Mutations of a nanobody against a peptidase A2 domain-containing protein

The target is a bacterial peptidase A2 domain-containing protein, of which the sequence below may represent one domain. The site spans strands and loops and mixes acidic side chains with hydrophobic ones.

Target sequence: MGTFFQTIEIAASLSGPFEAIEVLVDTGASYTWIPSPALSRLDTVPLFREQFILADGSIIEREATQIVVRLKDRSLFTICIYGDEGSMPLLGAVTLEEFGLGVDPINKRLIRVPLYLV

Starting nanobody (VHH) sequence: QVQLQESGGGLVQAGGSLRLSCAASGTISSTYSPGWYRQAPGKEREFVATIFSNGSTNYADSVKGRFTISRDNAKNTVYLQMNSLKPEDTAVYYCAVITVRGGVVKYWGQGTQVTVSS

Predicted structure:
């Protein structure tokens, strides 16, 4: 399961406005998940639907969009899943890879990782 | 398997307070978060509050500032302190255990009735 919480900032566009949110860093989640009320405050618009297989094998479907994440002095668009109200905000593997970040599980922090073109 | 039992419901005048308790039959794994939902007559069950493993909380907009969720891990018990109650808070309140990934309710309690008279 996720190892630590990280503050990130999120927005619907590169110009903001930005809102701070605590997310669980979870490389076991493909995409970043944000509860729907927070996304609604940003006026995001759903773009597509995605299916997810849970640990018990059941399937759920959720709406998805793109948001801007501000983290480590970068602002980048990333795919974001609309989580149910009350769900855990998750920072997913796709977003970490887009930022060139990995997880240091011992020190419970995000670290820069080398980018290879081999 | 975790069994959930709510208590503390009842009849209260508007402006009053109640404290709900939810006793869990065993330790709630870190892959879950406990929370509260409610269902008013003729309406769908709606989210009320959840508490995450780092102690942070999330509330429905309709109860923010009036309700407080807390937990006592030693007693495997989750609480909902409800202050400044309104007639629109009248509902059956359910304790729930929600998956961290996906936000899906895994276990429901049996519910406890809260009635707020004007």
């Amino acid at each position: 399961m996720g190892t630590f919480f990280q503050t990130i900032e999120i927005a619907a566009s590169l110009s903001g406005p930005f809102e701070a949110i605590e997310v669980l860093v979870d490389t076991g989640a493909s995409y970043t998940w944000i509860p729907s009320p927070a996304l609604s405050r940003l006026d995001t618009v759903p773009l597509f639907r995605e299916q997810f297989i849970l640990a018990d094998g059941s399937i759920i479907e959720r709406e998805a969009t793109q948001i801007v994440v501000r983290l480590k002095d970068r602002s980048l668009f990333t795919i974001c899943i609309y989580g149910d109200e009350g769900s855990m905000p998750l920072l997913g593997a796709v977003t970490l890879e887009e930022f060139g970040l990995g997880v240091d599980p011992i020190n419970k922090r995000l670290i820069r990782v080398p980018l290879y073109l081999v | 398997q975790v069994q959930l039992q709510e208590s503390g419901g009842g009849l209260v005048q508007a402006g009053g307070s109640l404290r709900l308790s939810c006793a869990a039959s065993g330790t709630i794994s870190s892959t879950y978060s406990p929370g509260w939902y409610r269902q008013a007559p003729g309406k769908e069950r709606e989210f009320v509050a959840t508490i995450f493993s780092n102690g942070s909380t999330n509330y429905a907009d309709s109860v923010k500032g009036r309700f407080t969720i807390s937990r006592d891990n030693a007693k495997n018990t989750v609480y909902l302190q409800m202050n400044s109650l309104k007639p629109e808070d009248t509902a059956v309140y359910y304790c729930a255990v929600i998956t961290v990934r996906g936000g899906v309710v895994k276990y429901w309690g049996q519910g406890t009735q809260v009635t707020v008279s004007s």

All structures and binding effects described here are inferred by computation, not observed. Residues are numbered sequentially along each chain, without an antibody numbering scheme. Every mutation is in the nanobody, and each design is made from and compared with the template, the best design up to that point.

(1) S30Y+N58E+R101I+G102L probably impairs binding severely. In the template, CDR3 residue Arg101 forms a salt bridge with target Asp26 and lies against target Gly28, while Gly102 makes a backbone hydrogen bond to target Arg62. Isoleucine cannot keep the ion pair, and leucine adds bulk beside it. The variant yields no reliable complex, however, and the four effects cannot be separated.

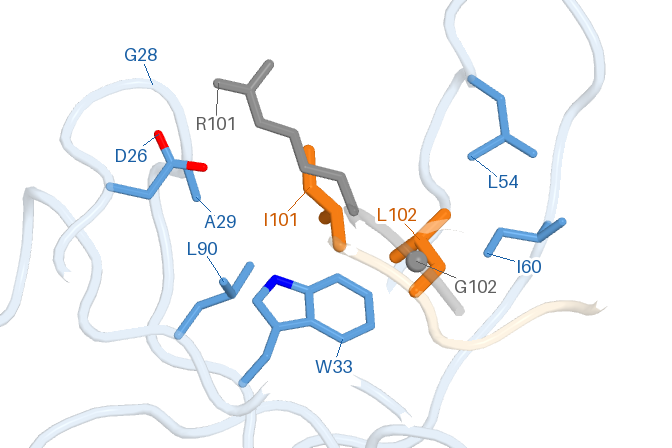
R101I and G102L near target Asp26, Gly28 and Trp33, with old side chains in gray, new ones in orange and target residues in blue. These views use one predicted model apiece and draw its polar contacts as dashes; the text counts only contacts that most of the models share.

(2) Taken as a set, N58Q+V100I+R101T+V104L appears to disfavor predicted binding strongly. Nanobody Val100 normally rests on target Met1 and Met88, and Val104 on target Leu54 and Ile60. Both replacements stay hydrophobic, whereas Thr101 gives up the charge and reach of arginine. The missing salt bridge is thus a plausible cause, though no dependable model is available to support it.

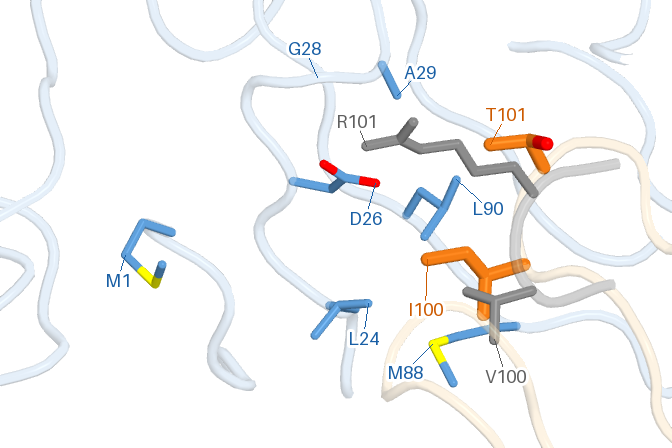
R101T and V100I with target Met1, Asp26, Gly28 and Met88.

(3) The F52I variant's affinity for the target is estimated to be lower than that of the template. Phe52 in CDR2 covers target Ser87, Met88 and Pro89; isoleucine keeps only Met88 of these and adds target Leu24. Neighboring contacts rearrange, and the hydrogen bond from nanobody Gly102 to target Arg62 is lost. A broad, flat ring seems to fit this loop better than a branched side chain.

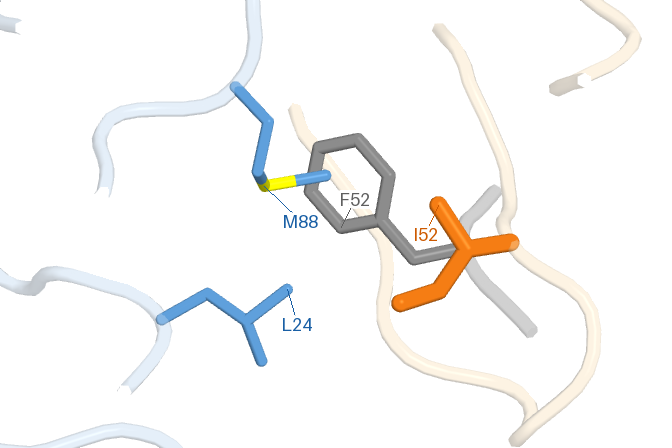
F52I with target Leu24 and Met88, the old nanobody superposed on the new pose.

(4) F52Y+S53L+G103S+V104I is predicted to impair binding greatly. It adds a hydroxyl to the ring that meets target Met88, enlarges a residue that grazes target Phe5, and introduces a side chain next to target Asp84 and Ser87. Any of these could crowd the interface, but the variant cannot be placed reliably.

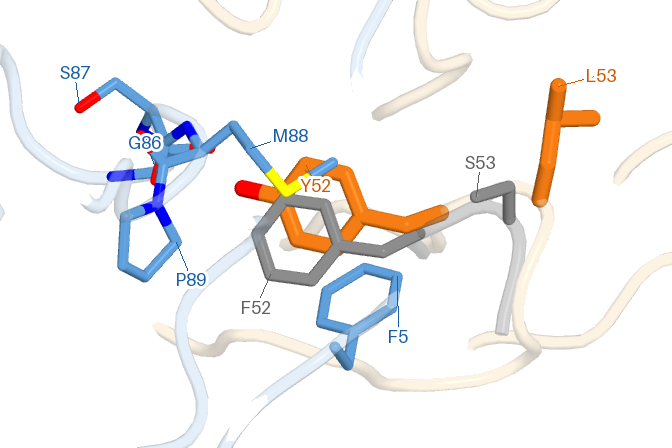
F52Y and S53L, superposed on the earlier design's pose, with target Phe5, Ser87, Met88 and Pro89.

(5) Taken together, T31S+S56R+N58Y+Y59H appears to favor binding in the model. In CDR2, Arg56 reaches target Phe5 where serine had no stable contact, and Tyr58 lies against target Glu85 and Gly86 where asparagine only brushed Gly86. Nanobody Ser31 largely lets go of target Met1, and His59 stays out of contact. Nanobody Phe52 loses target Ser87 and Pro89, and Gly102 loses its bond to target Arg62, but two backbone-to-backbone hydrogen bonds form: Val100 with target Met88 and Gly102 with target Asp84. Wider CDR2 coverage and this main-chain pairing may explain the gain, though no single mutation can be credited. This design becomes the template.

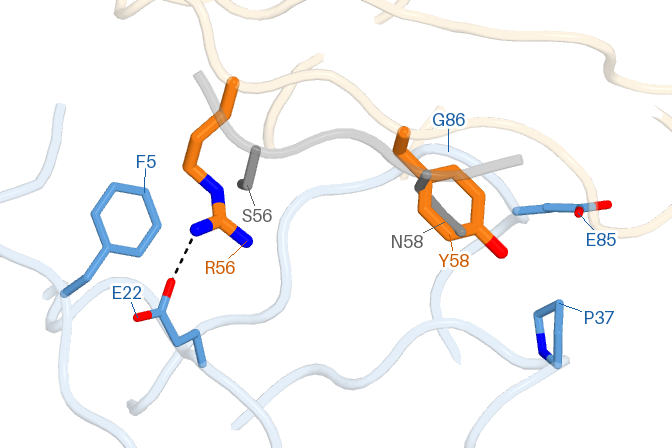
N58Y and S56R with target Phe5, Glu22, Glu85 and Gly86.

(6) The affinity of the R56N+H59Y+G102S+G103S variant is estimated to be far below the template's. Asparagine shortens the side chain that reaches target Phe5, and serines replace both CDR3 glycines beside target Asp84. Glycine permits backbone angles that other residues resist, so the loop may lose its shape, although no trustworthy complex emerges to show this.

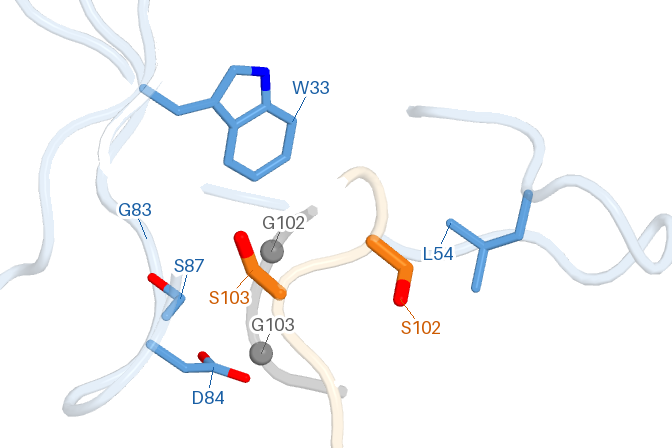
G102S and G103S with target Trp33, Asp84 and Ser87.

(7) F52Y+N54D+R101K+G103D is expected to weaken binding sharply. Lysine retains the charge of nanobody Arg101 but lacks the flat guanidinium group suited to pairing with target Asp26. Asp103 also brings a negative charge close to target Asp84. With no credible placement of the variant, both explanations remain conjecture.

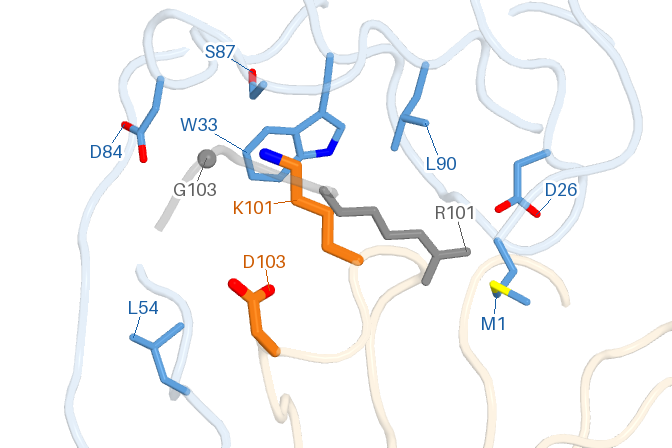
R101K and G103D with target Asp26, Asp84, Ser87 and Leu90.

(8) Taken on its own, K106M appears to favor predicted binding. Lys106 in CDR3 forms a salt bridge with target Asp56; methionine gives this up and rests against both target Leu54 and Asp56. Nanobody Val100 and Arg101 also lose contact with target Met1. An ion pair must repay the cost of stripping water from its charges, so a flexible nonpolar chain covering the leucine may be worth more here. Met106 is carried forward.

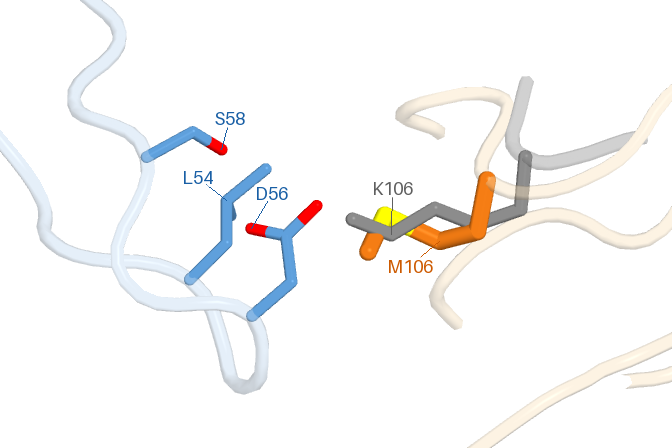
K106M with target Leu54, Asp56 and Ser58.

(9) The I98R variant's affinity is estimated to be higher than that of the template. Ile98 in CDR3 scarcely reaches target Gly86, whereas arginine hydrogen-bonds to the backbone of target Glu85 and Gly86. A long side chain tipped with hydrogen-bond donors suits the exposed carbonyls of a loop, which likely accounts for the gain. Arg98 joins the template.

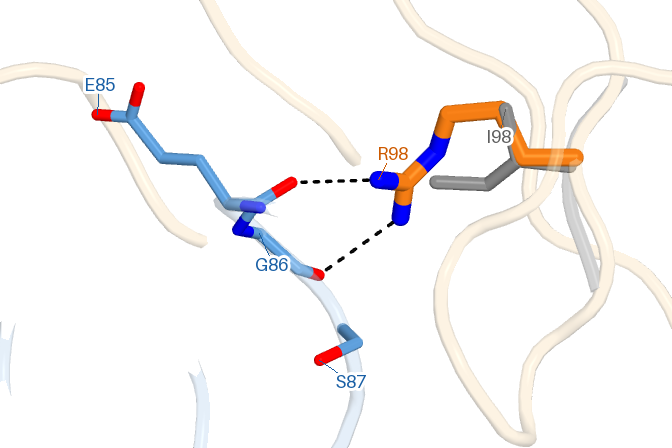
I98R with target Glu85, Gly86 and Ser87.

(10) R56N+R98E+G103S+M106K is predicted to impair binding severely. Nanobody Glu98 cannot donate the hydrogen bonds that arginine makes, and the restored Lys106 finds no lasting partner. Arg56, which in this template both touches target Phe5 and forms a salt bridge with target Glu22, gives way to an asparagine that only hydrogen-bonds to Glu22. Ser103 presses against target Ser87, and both main-chain bonds, to target Met88 and Asp84, disappear. Some added CDR2 packing evidently does not make up for these losses.

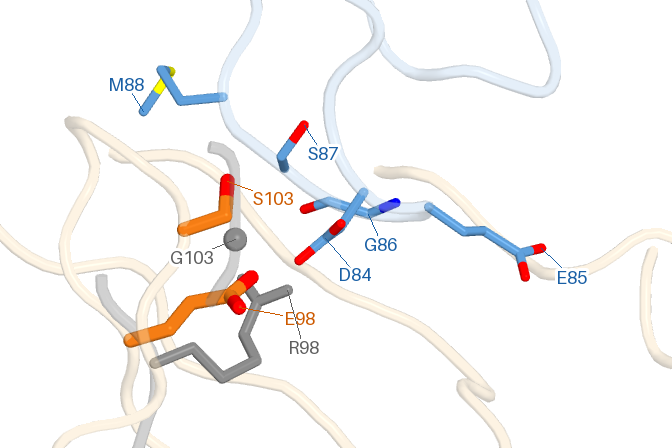
G103S and R98E with target Asp84, Glu85, Gly86 and Ser87.

(11) By itself, G103D appears to disfavor modelled binding strongly. Nanobody Gly103 makes only glancing contact with target Asp84 and Ser87, yet its replacement leaves no convincing complex. Charge repulsion may contribute, but designs carrying serine here also fare badly, which hints at a need for glycine's small size or backbone freedom.

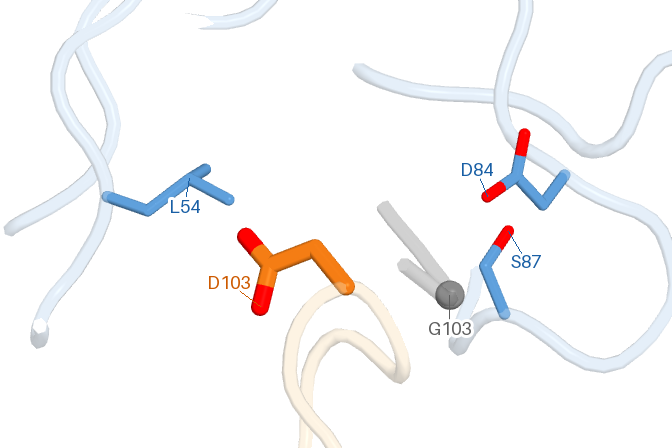
G103D with target Leu54, Asp84 and Ser87.

(12) The F52S+R56M+G102Q+V104Y variant's affinity is estimated to be much lower than the template's. CDR2 loses the ring that meets target Met88 and the charge that pairs with target Glu22, while CDR3 takes on two larger side chains near target Asp84. The binding mode is unresolved, so lost contacts cannot be told apart from crowding.

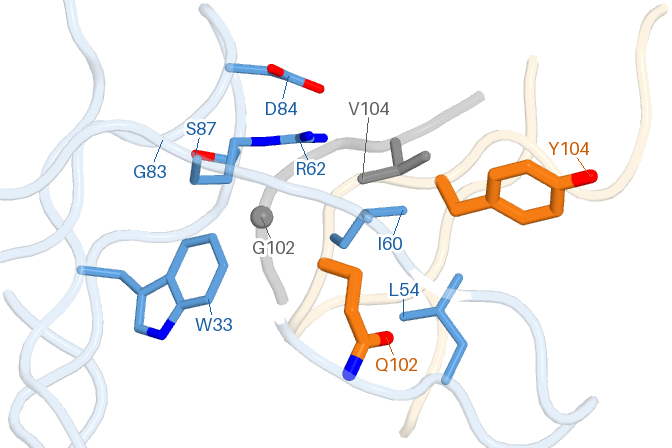
G102Q and V104Y with target Trp33, Leu54, Ile60, Arg62 and Asp84.

(13) G102N probably impairs binding greatly, and the calculation finds no reliable pose. Nanobody Gly102 bonds to target Asp84 through its backbone, which asparagine could in principle also do. This isolated mutation therefore suggests that the arrangement depends on a conformation or a close approach that a side chain disrupts.

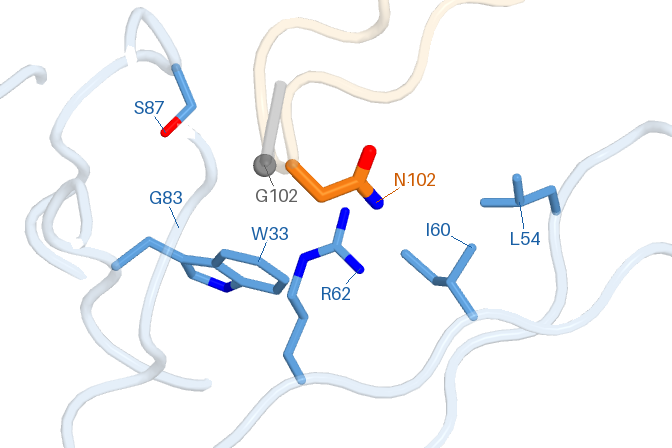
G102N with target Trp33, Leu54, Arg62 and Gly83.

(14) In combination, F52L+Y58W+G102A+M106N appears to disfavor predicted binding heavily. Alanine is the smallest possible addition at nanobody position 102, but the other mutations alter the residues facing target Met88, Gly86 and Leu54. No dependable complex results, and whether a methyl group alone is too much remains open.

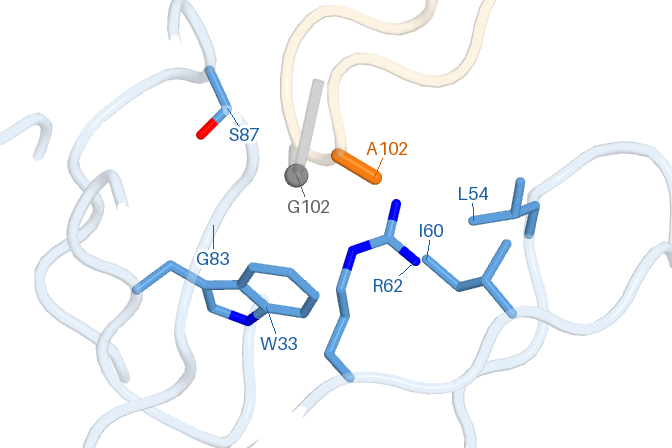
G102A with target Trp33, Leu54, Arg62 and Gly83.

(15) The estimated affinity of S53G+R56E+G102E+G103R falls far below that of the template. Nanobody Glu56 would face target Glu22 with a like charge, and long, charged residues replace both CDR3 glycines. Repulsion and loop distortion are both plausible, but the variant's position on the target is too uncertain to decide.

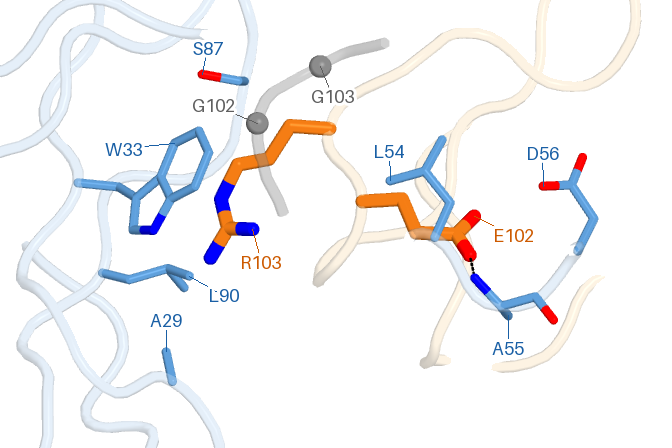
G103R and G102E with target Trp33, Leu54, Asp56 and Ser87.

(16) R98Y is expected to impair binding severely. Tyrosine removes the guanidinium group that bonds to the backbone of target Glu85 and Gly86, and the complex is no longer well defined. Earlier templates adopt a pose with isoleucine here and without those bonds, so the rigid ring may also fit poorly.

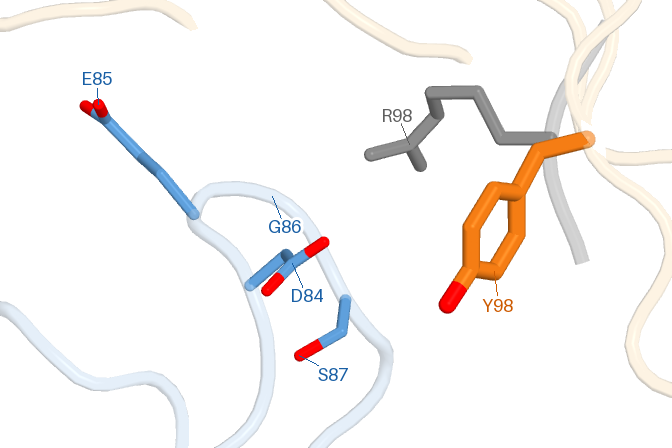
R98Y, superposed on the earlier design's pose, with target Asp84, Glu85, Gly86 and Ser87.

(17) Taken on its own, R56M appears to be about binding-neutral in the model. Methionine loses the salt bridge with target Glu22, keeps the contact with target Phe5 and adds one with target Met88. Either the extra nonpolar contact offsets the ion pair, or arginine serves mainly as a long packing surface. The template keeps Arg56.

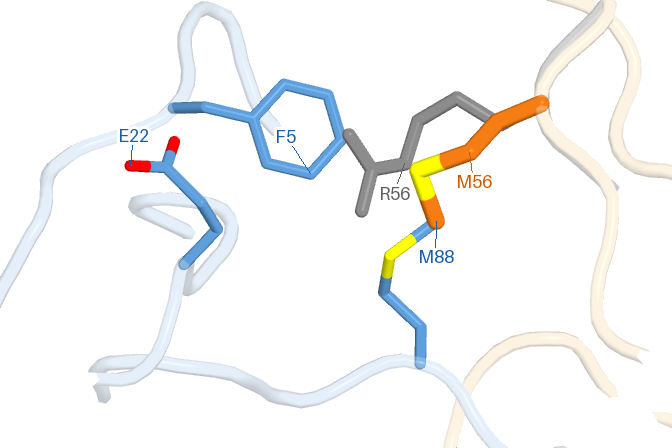
R56M with target Phe5, Glu22 and Met88.

(18) The F52I+N54S+Y58E+G102Y variant's affinity is estimated to be far lower than that of the template. Nanobody Tyr102 settles against target Trp33 and Leu90, but the main-chain bonds to target Asp84 and Met88 are both lost. Ile52 still meets target Met88, whereas Glu58 only skims target Gly86. The new aromatic contact seems a poor exchange for backbone pairing, although F52I is unfavorable alone and may share responsibility.

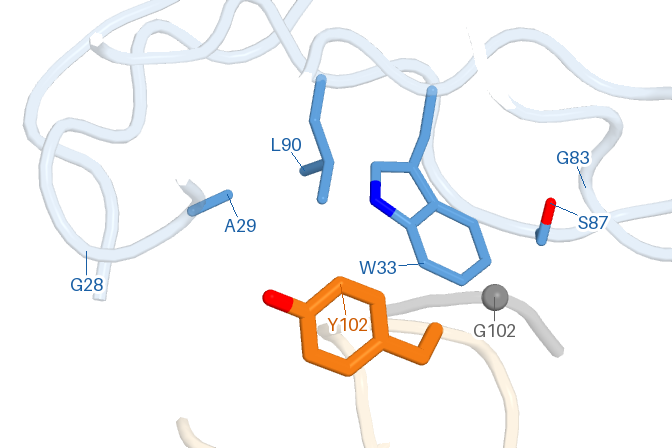
G102Y with target Trp33, Gly83, Ser87 and Leu90.

The best design overall is design 9, which carries T31S+S56R+N58Y+Y59H+I98R+K106M. It is predicted to bind far better than the starting nanobody, and its interface is modelled with confidence.

Final nanobody sequence: QVQLQESGGGLVQAGGSLRLSCAASGTISSSYSPGWYRQAPGKEREFVATIFSNGRTYHADSVKGRFTISRDNAKNTVYLQMNSLKPEDTAVYYCAVRTVRGGVVMYWGQGTQVTVSS

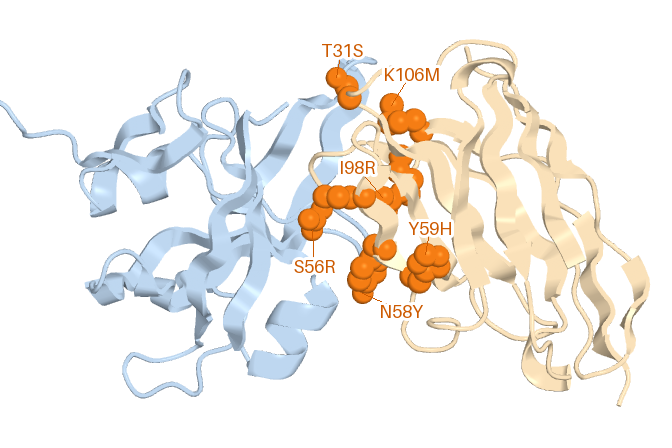
The whole final complex, with the target in pale blue, the nanobody in pale orange and side chains that differ from the start as orange spheres.

The predictions favor a binder that grips the target loop from Asp84 to Met88 largely by its backbone. In CDR3, Val100 and Gly102 pair with the main chain of target Met88 and Asp84, and Arg98 supplies a long hydrogen-bond donor for target Glu85 and Gly86. Nanobody Phe47, Thr50, Phe52 and Tyr58 cover the same loop, with phenylalanine preferred to isoleucine at position 52. Around this core, the favored nanobody has arginine at 101 for target Asp26, nonpolar methionine at 106 for target Leu54, and a long side chain at 56, either arginine or methionine, for target Phe5.

The predictions argue against replacing nanobody Gly102 or Gly103: every design that does so fares far worse, although only G102N and G103D are tested alone. They also disfavor tyrosine at 98. On the weaker evidence of combined mutations, they discourage replacing Arg101 and placing acidic residues at nanobody positions 56, 58 or 98, which face acidic parts of the target.